The target was 40S ribosomal protein S25 from Lotharella, a component of the small ribosomal subunit; the sequence used may represent one domain of it.

Target sequence: MVSKKSTRKITNLNTTFSKKISNLSPMIKNDILKEIKLKKVFTSLSISCLLNIKHSIILHIIEKLMFEKHLILIQYSTKEKFYILINPDII

The site ran across several strands, their neighbouring loops and the C-terminal tail. Against it lay a helical minibinder of 86 residues.

Starting binder: SLYEIPEVKNVFKKAERLAKEKGFSKKEQEIVKNIMVQIFDHLAELKEEKGSKESLEEFFQSPKVINIVMEKVEAVIEFFAEEKLQ

Predicted complex (target, then binder):
Amino acid sequence: MVSKKSTRKITNLNTTFSKKISNLSPMIKNDILKEIKLKKVFTSLSISCLLNIKHSIILHIIEKLMFEKHLILIQYSTKEKFYILINPDII
Amino acid sequence: SLYEIPEVKNVFKKAERLAKEKGFSKKEQEIVKNIMVQIFDHLAELKEEKGSKESLEEFFQSPKVINIVMEKVEAVIEFFAEEKLQ
Repeated sequence: MVSKKSTRKITNLNTTFSKKISNLSPMIKNDILKEIKLKKVFTSLSISCLLNIKHSIILHIIEKLMFEKHLILIQYSTKEKFYILINPDII
Repeated sequence: SLYEIPEVKNVFKKAERLAKEKGFSKKEQEIVKNIMVQIFDHLAELKEEKGSKESLEEFFQSPKVINIVMEKVEAVIEFFAEEKLQ
């Protein structure tokens, strides 16, 4: 059994970009999450186009979900990638 | 190896059958197999991270786990099938 001890020093990396994202409307964030849960398999551009939401905002949400290991990134060509939603609670 | 578990092998067989029914080329079938490996590896990592007592074999013999994997595989195949029709 391998145990992981994580003592991560939380640094304030807030930039202008991070400040913009933290001000994101909860309604817009929930719309993005709802669409991701519905599609289960998706591209960032498909969500951006469907909801008419700036692509950088979609990428920020995806980054958080990737960090929490809710998404698997599949890149099968230099330009084509998609995400698969995996609920970690099934463990 | 988790890929020698009969329930896992059965998922690969079902996925191959479904991909052929959708008209996937050999190359596309290989892409699906590579994606399936990534799904299984991700779940194995999650199991290890949670520190559960069950073995990898016990985990992947679970109908709950296998059905979730099969659901995601079907979604991937449908995603690629829809992409081809556009």

All structures and outcomes were computed rather than measured, so every effect on binding should be read as a prediction. A script made each design by applying swaps to the running best, initially the starting binder. Swaps were carried forward only when their design became the new running best.

## Design 1

I35L, K47Y and K72P came first. Binder Ile35 had rested on target Ile74, and Lys47 had grazed target Ile91. Binder Lys72 had lain against target Ile84 and Ile86 and hydrogen-bonded to the Leu85 backbone.

With these swaps present, the binder's predicted hold loosened greatly. Leu35 added target Ile84 and Tyr47 stayed peripheral, but Pro72 kept only target Ile84. Proline lacks the amide hydrogen a helix relies on, so it may have distorted helix 4.

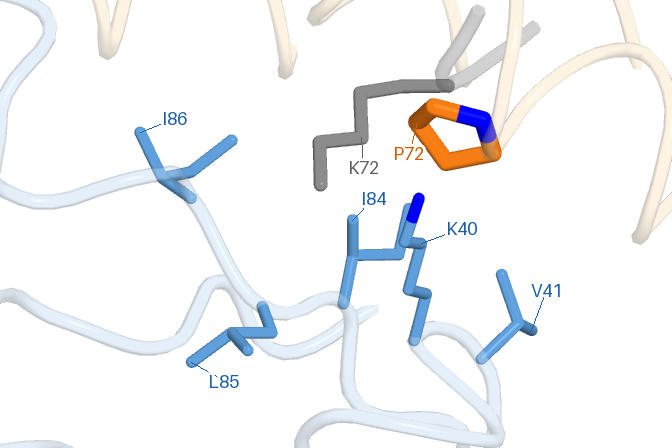
K72P beside target Ile84, Leu85 and Ile86, with the old side chain gray, the new one orange and target residues blue. Dashes in these pictures mark polar contacts in a single prediction; the description keeps to bonds found in a majority of the models.

## Design 2

Q38F and I68W replaced side chains that had touched target Ile74 and Ile90, respectively.

Of the two designs, the running best was by far the better predicted binder. Phe38 kept its partner and Trp68 added target Ile86 and Asn87, but binder His42 and Lys72 each lost an interaction. The bulky rings may have displaced their neighbours.

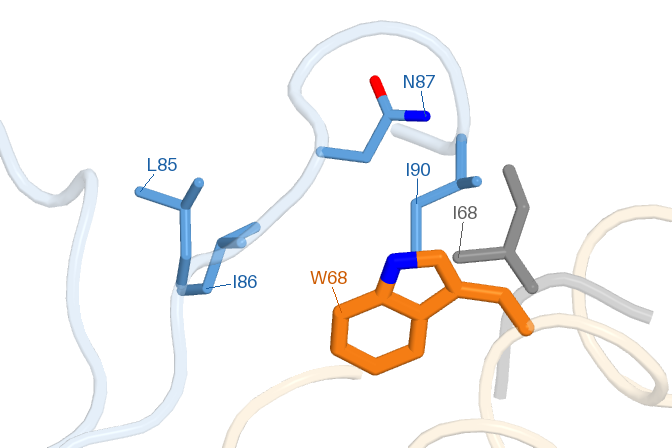
I68W beside target Ile86, Asn87 and Ile90.

## Design 3

I31L altered a contact with target Tyr76, K72F those with target Ile84 through Ile86, and F79L those with target Val41 and Phe82.

The expectation was much weaker binding. No reliable arrangement of the complex emerged, so contacts could not explain the loss.

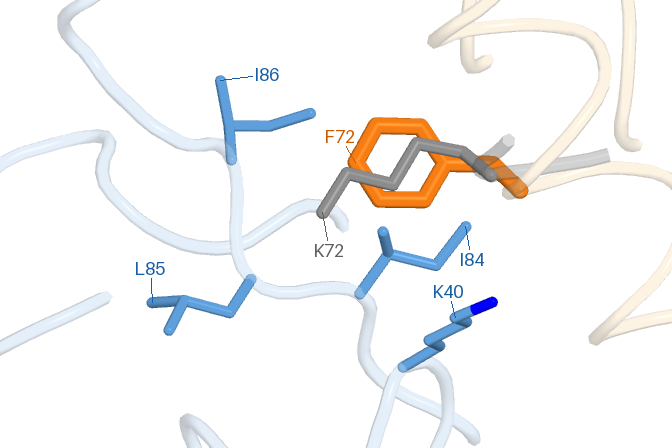
K72F beside target Ile84, Leu85 and Ile86.

## Design 4

L46F, K64M and E71S were combined. Binder Leu46 had nestled among target Lys69, Pro88 and Ile91, Lys64 had brushed target Ile90, and Glu71 had formed a salt bridge with target Lys40.

The swaps made a far looser binder in the model. Met64 settled on target Ile90, but Ser71 lost the bridge and Phe46 retained only target Ile91. A rigid ring probably fitted leucine's niche poorly.

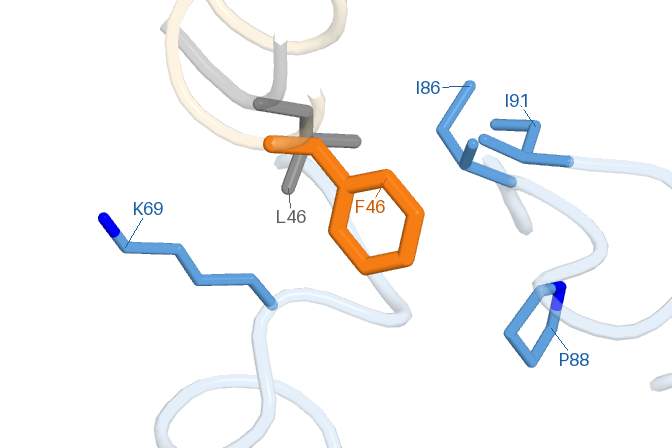
L46F beside target Lys69, Pro88 and Ile91.

## Design 5

I39S changed the side chain covering target Ile72 and Ile84, E49Y the salt-bridge partner of target Lys69, and F80Y the ring against target Tyr76 and Phe82.

Computed binding dropped sharply, and the binder could not be placed with confidence. Small, polar serine may have left the two target isoleucines poorly covered, though no swap was tested alone.

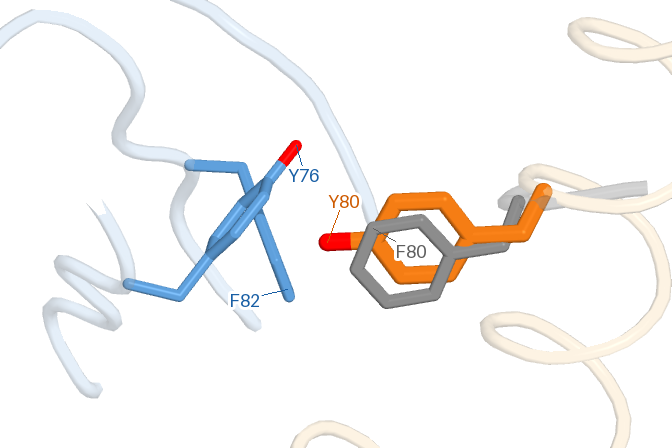
F80Y, laid onto the earlier design's pose, beside target Tyr76 and Phe82.

## Design 6

V76A and F80D both fell in helix 4, where the valine had met target Ile84 and the phenylalanine target Tyr76 and Phe82.

According to the model, the pair greatly diminished binding. Ala76 only grazed target Val41, and Asp80 kept target Tyr76 but lost Phe82. Shrinking one side chain and placing a charge beside aromatic rings plausibly both carried a cost.

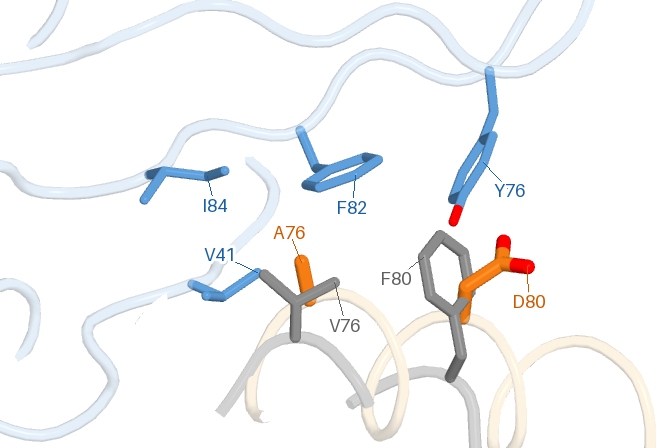
F80D and V76A beside target Val41, Tyr76, Phe82 and Ile84.

## Design 7

L46F returned with F79I. The leucine had touched target Lys69, Pro88 and Ile91, and the phenylalanine target Val41 and Phe82.

With both in place, the modelled grip slackened greatly. Ile79 preserved both partners, whereas Phe46 traded the leucine's for target Asn87, again suggesting a mismatch of shape.

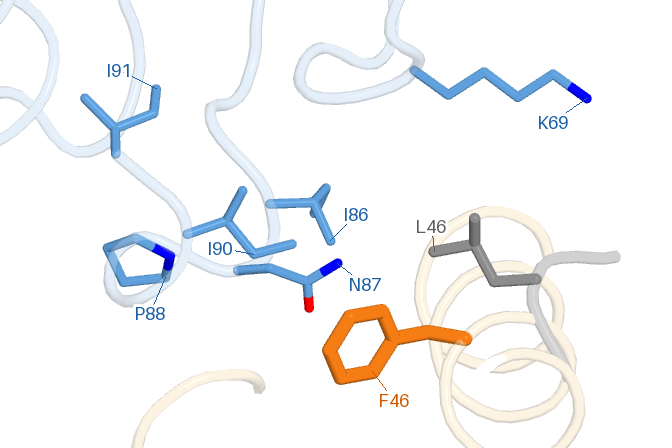
L46F beside target Lys69, Asn87, Pro88 and Ile91.

## Design 8

I39T and K50R changed helix 2, where the isoleucine had spanned target Ile72 and Ile84 and the lysine had leaned on target Ile91.

Between variant and running best, the prediction strongly favored the running best. No dependable pose was available to explain why, although this was the second polar replacement of binder Ile39 to fare so.

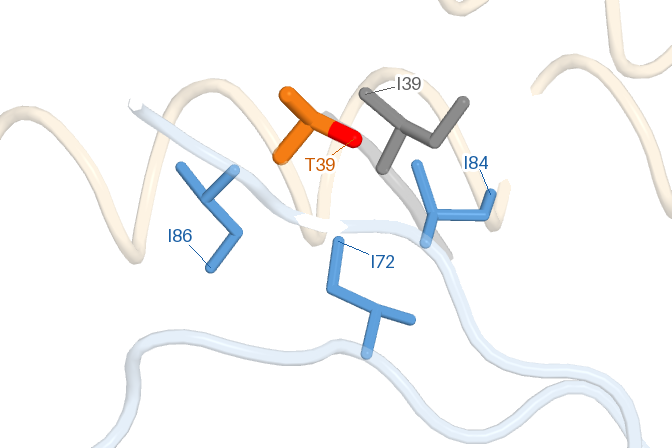
I39T beside target Ile72, Ile84 and Ile86.

## Design 9

L46F, at the contact with target Lys69, Pro88 and Ile91, was now paired with I68K, at the contact with target Ile90.

The forecast was weaker binding. Lys68 still reached target Ile90, but Phe46 held only target Ile91, making the ring the likelier cause.

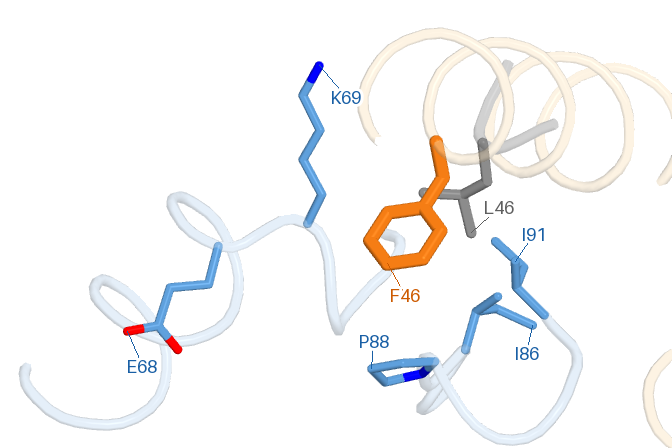
L46F beside target Lys69, Pro88 and Ile91.

## Design 10

I68Y and E71D altered helix 4. The isoleucine had rested on target Ile90, and the glutamate had paired with target Lys40.

The swaps made a tighter predicted binder, which became the running best. Tyr68 lay against target Asn87 and Ile90 and hydrogen-bonded to the Asn87 backbone, while the shorter Asp71 lost the salt bridge. A ring bearing a hydroxyl probably suited this mix of nonpolar surface and accessible backbone, though the swaps were not separated.

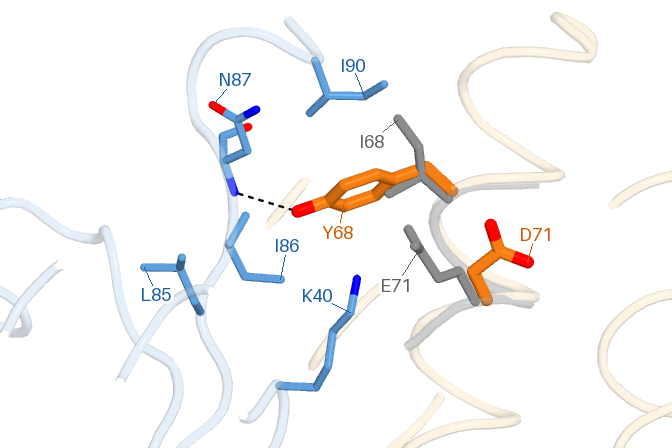
I68Y and E71D beside target Lys40, Asn87 and Ile90.

## Design 11

E28M, K50P and F79L followed. Binder Glu28 had skimmed target Tyr76, Lys50 had met target Ile91, and Phe79 had covered target Val41 and Phe82.

Binding fell, per the model. Leu79 kept both partners, but Met28 and Pro50 made no lasting contact, and binder Glu49 lost its bridge to target Lys69. Proline may have disturbed that stretch of helix 2.

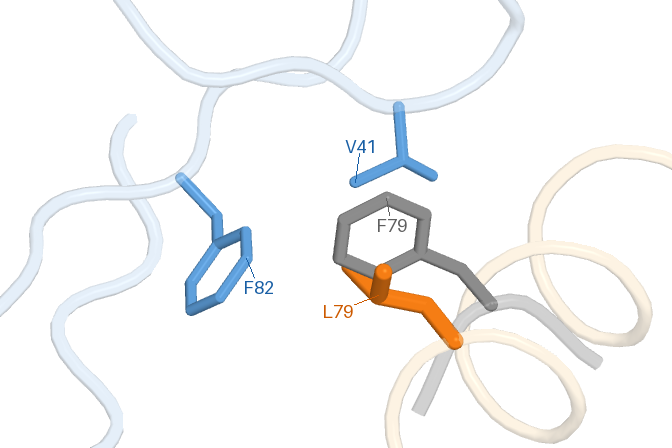
F79L beside target Val41 and Phe82.

## Design 12

H42A came with E83R. Binder His42 had hydrogen-bonded to the backbone of target Lys69 while sitting among target Lys69, Ile72 and Ile86; binder Glu83 had lacked a stable partner.

The model indicated greatly diminished binding. Arg83 gained a hydrogen bond to target Tyr76 and a salt bridge to target Glu80, but Ala42 kept only target Ile72. The new polar links apparently could not replace the histidine's combination of packing and hydrogen bonding.

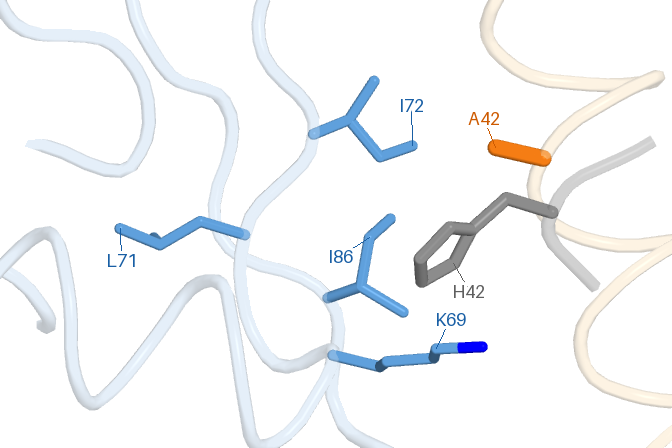
H42A beside target Lys69, Ile72 and Ile86.

## Design 13

L43H, F59Y and Y68I all faced the target's tail. Binder Leu43 had brushed target Ile86, Ile90 and Ile91, Phe59 had touched target Ile91, and Tyr68 had engaged target Asn87 and Ile90.

With all three present, the predicted hold loosened greatly. The binder shifted, Tyr59 lost steady contact, and His43 and Ile68 merely grazed target Ile86. Added polarity near the tail's isoleucines and the missing tyrosine hydrogen bond may both have contributed.

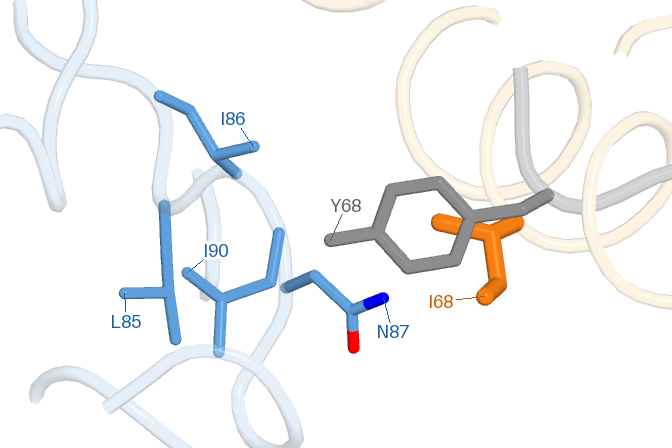
Y68I beside target Ile86, Asn87 and Ile90.

## Design 14

I31F and V37K lay in helix 2. The isoleucine had touched target Tyr76, while the valine had no persistent contact.

Neither variant nor running best was clearly the better predicted binder, so the swaps were not kept. Phe31 spread across target Ile74, Tyr76 and Phe82, and Lys37 stayed unengaged. Binder Gln38 lost its contacts with target Ile72 and Leu73, perhaps offsetting the wider packing.

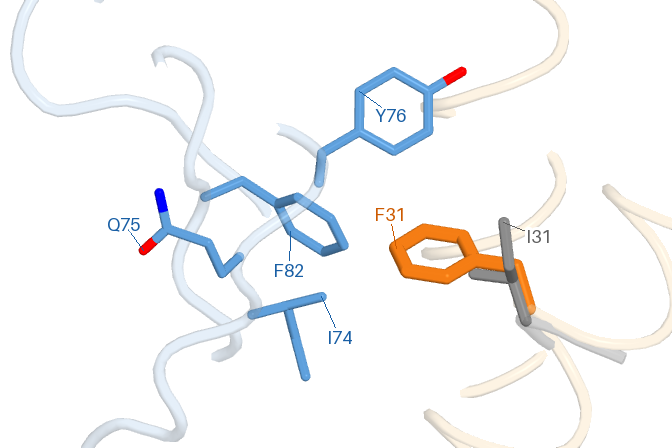
I31F beside target Ile74, Tyr76 and Phe82.

## Design 15

L46M replaced the leucine against target Lys69 and Ile91, and Y68I the tyrosine against target Asn87 and Ile90.

Binding was expected to weaken greatly. Met46 exchanged target Lys69 for Pro88, and Ile68 kept only target Ile90. Losing the hydrogen bond to the target backbone probably explained part of the decline.

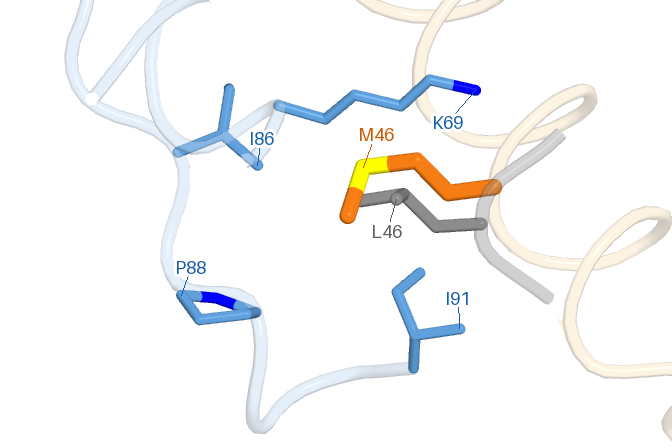
L46M beside target Lys69, Pro88 and Ile91.

## Design 16

I35V shortened the side chain on target Ile74, and L46F enlarged the one on target Lys69 and Ile91.

The result was a far looser binder in the model. Val35 kept its partner, but Phe46 touched only target Pro88. As in every design carrying it, the ring seemed unable to reproduce leucine's fit.

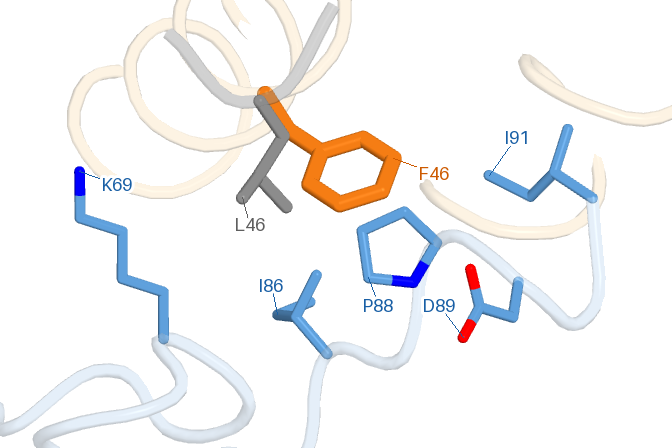
L46F beside target Lys69, Pro88 and Ile91.

## Design 17

H42T, E49W and Y68L replaced, respectively, the binder's hydrogen-bond partner for the target Lys69 backbone, its salt-bridge partner for that lysine, and its hydrogen-bond partner for the target Asn87 backbone.

Modelled binding dropped steeply. Thr42 touched target Ile72, Trp49 target Lys69 and Leu68 target Ile90, but all three polar links were gone. Nonpolar contact alone appeared a poor substitute.

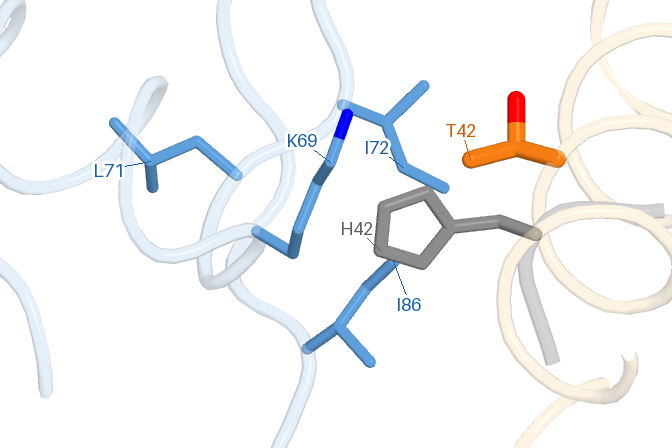
H42T beside target Lys69, Ile72 and Ile86.

## Design 18

F59W, Y68R and F80H exchanged three aromatic residues. Binder Phe59 had met target Ile91, Tyr68 target Asn87 and Ile90, and Phe80 target Ile74, Tyr76 and Phe82.

By the model's account, binding was greatly diminished. The pose moved, Trp59 and His80 found no stable partners, and Arg68 hydrogen-bonded to the target Ile86 backbone. That bond probably could not repay the lost packing.

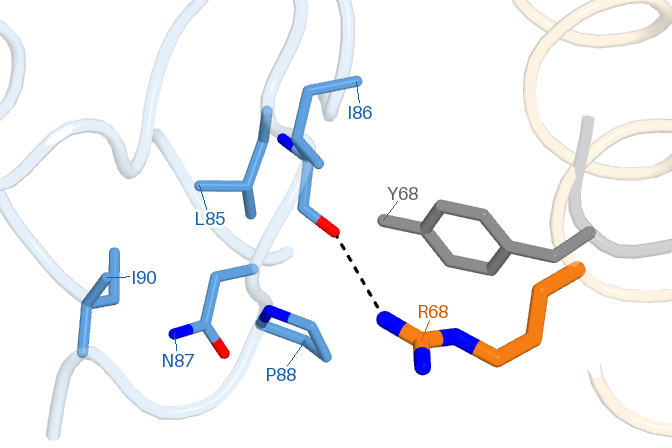
Y68R beside target Ile86, Asn87 and Ile90.

## Design 19

I31F was combined with K72T and F80V. Binder Ile31 had touched target Tyr76, Lys72 had hydrogen-bonded to the target Leu85 backbone, and Phe80 had covered target Ile74, Tyr76 and Phe82.

With these swaps present, the predicted hold tightened, and all three were kept. Phe31 covered the patch that Val80 vacated, Thr72 hydrogen-bonded to target Lys40, and binder Phe79 added target Thr43. One ring may have sufficed on that patch. Since I31F had brought no clear gain alongside V37K, the improvement probably depended on its new companions.

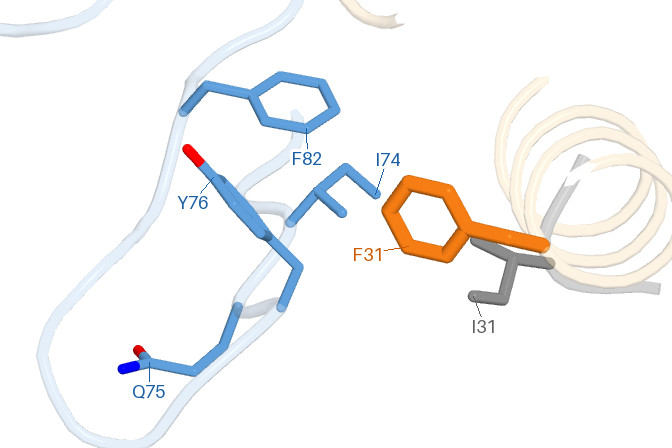
I31F beside target Ile74, Tyr76 and Phe82.

## The resulting binder

Design 19 was the overall best. It carried I31F, I68Y, E71D, K72T and F80V, had a confidently modelled interface, and was predicted to bind far better than the starting binder.

Final binder: SLYEIPEVKNVFKKAERLAKEKGFSKKEQEFVKNIMVQIFDHLAELKEEKGSKESLEEFFQSPKVINYVMDTVEAVIEFVAEEKLQ

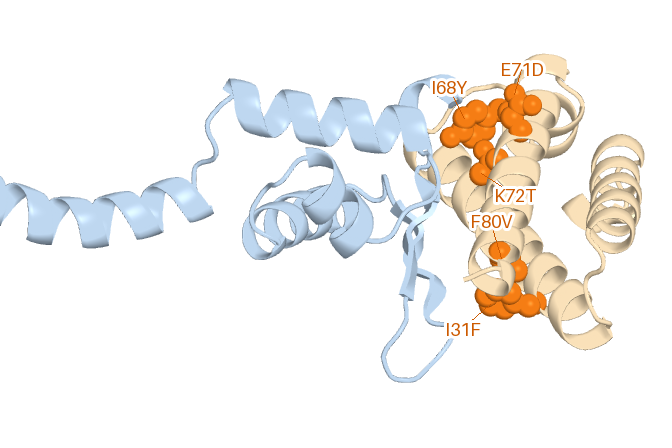
The whole final complex, with the target pale blue, the binder pale orange and side chains that differ from the start as orange spheres.

Because swaps always came in groups, preferences at single positions remained inferences. The predictions favored nonpolar cover for the target's strands: aliphatic binder Ile35, Ile39 and Val76 over target Ile72, Ile74 and Ile84, and aromatic binder Phe31 and Phe79 around target Phe82. At the tail, they favored binder Leu46, Phe59 and the long chain of Lys50 against target Ile91.

They also favored rings that both packed and hydrogen-bonded to the target backbone, namely binder His42 at target Lys69 and binder Tyr68 at target Leu85 and Asn87. Acidic binder Glu49 and small, polar Thr72 met target Lys69 and Lys40, respectively, while the original contacts of binder positions 71 and 80 could be given up. The predictions disfavored designs with proline in the interface helices, polar residues at binder position 39, phenylalanine or methionine at 46, or any tested replacement of His42 or Tyr68.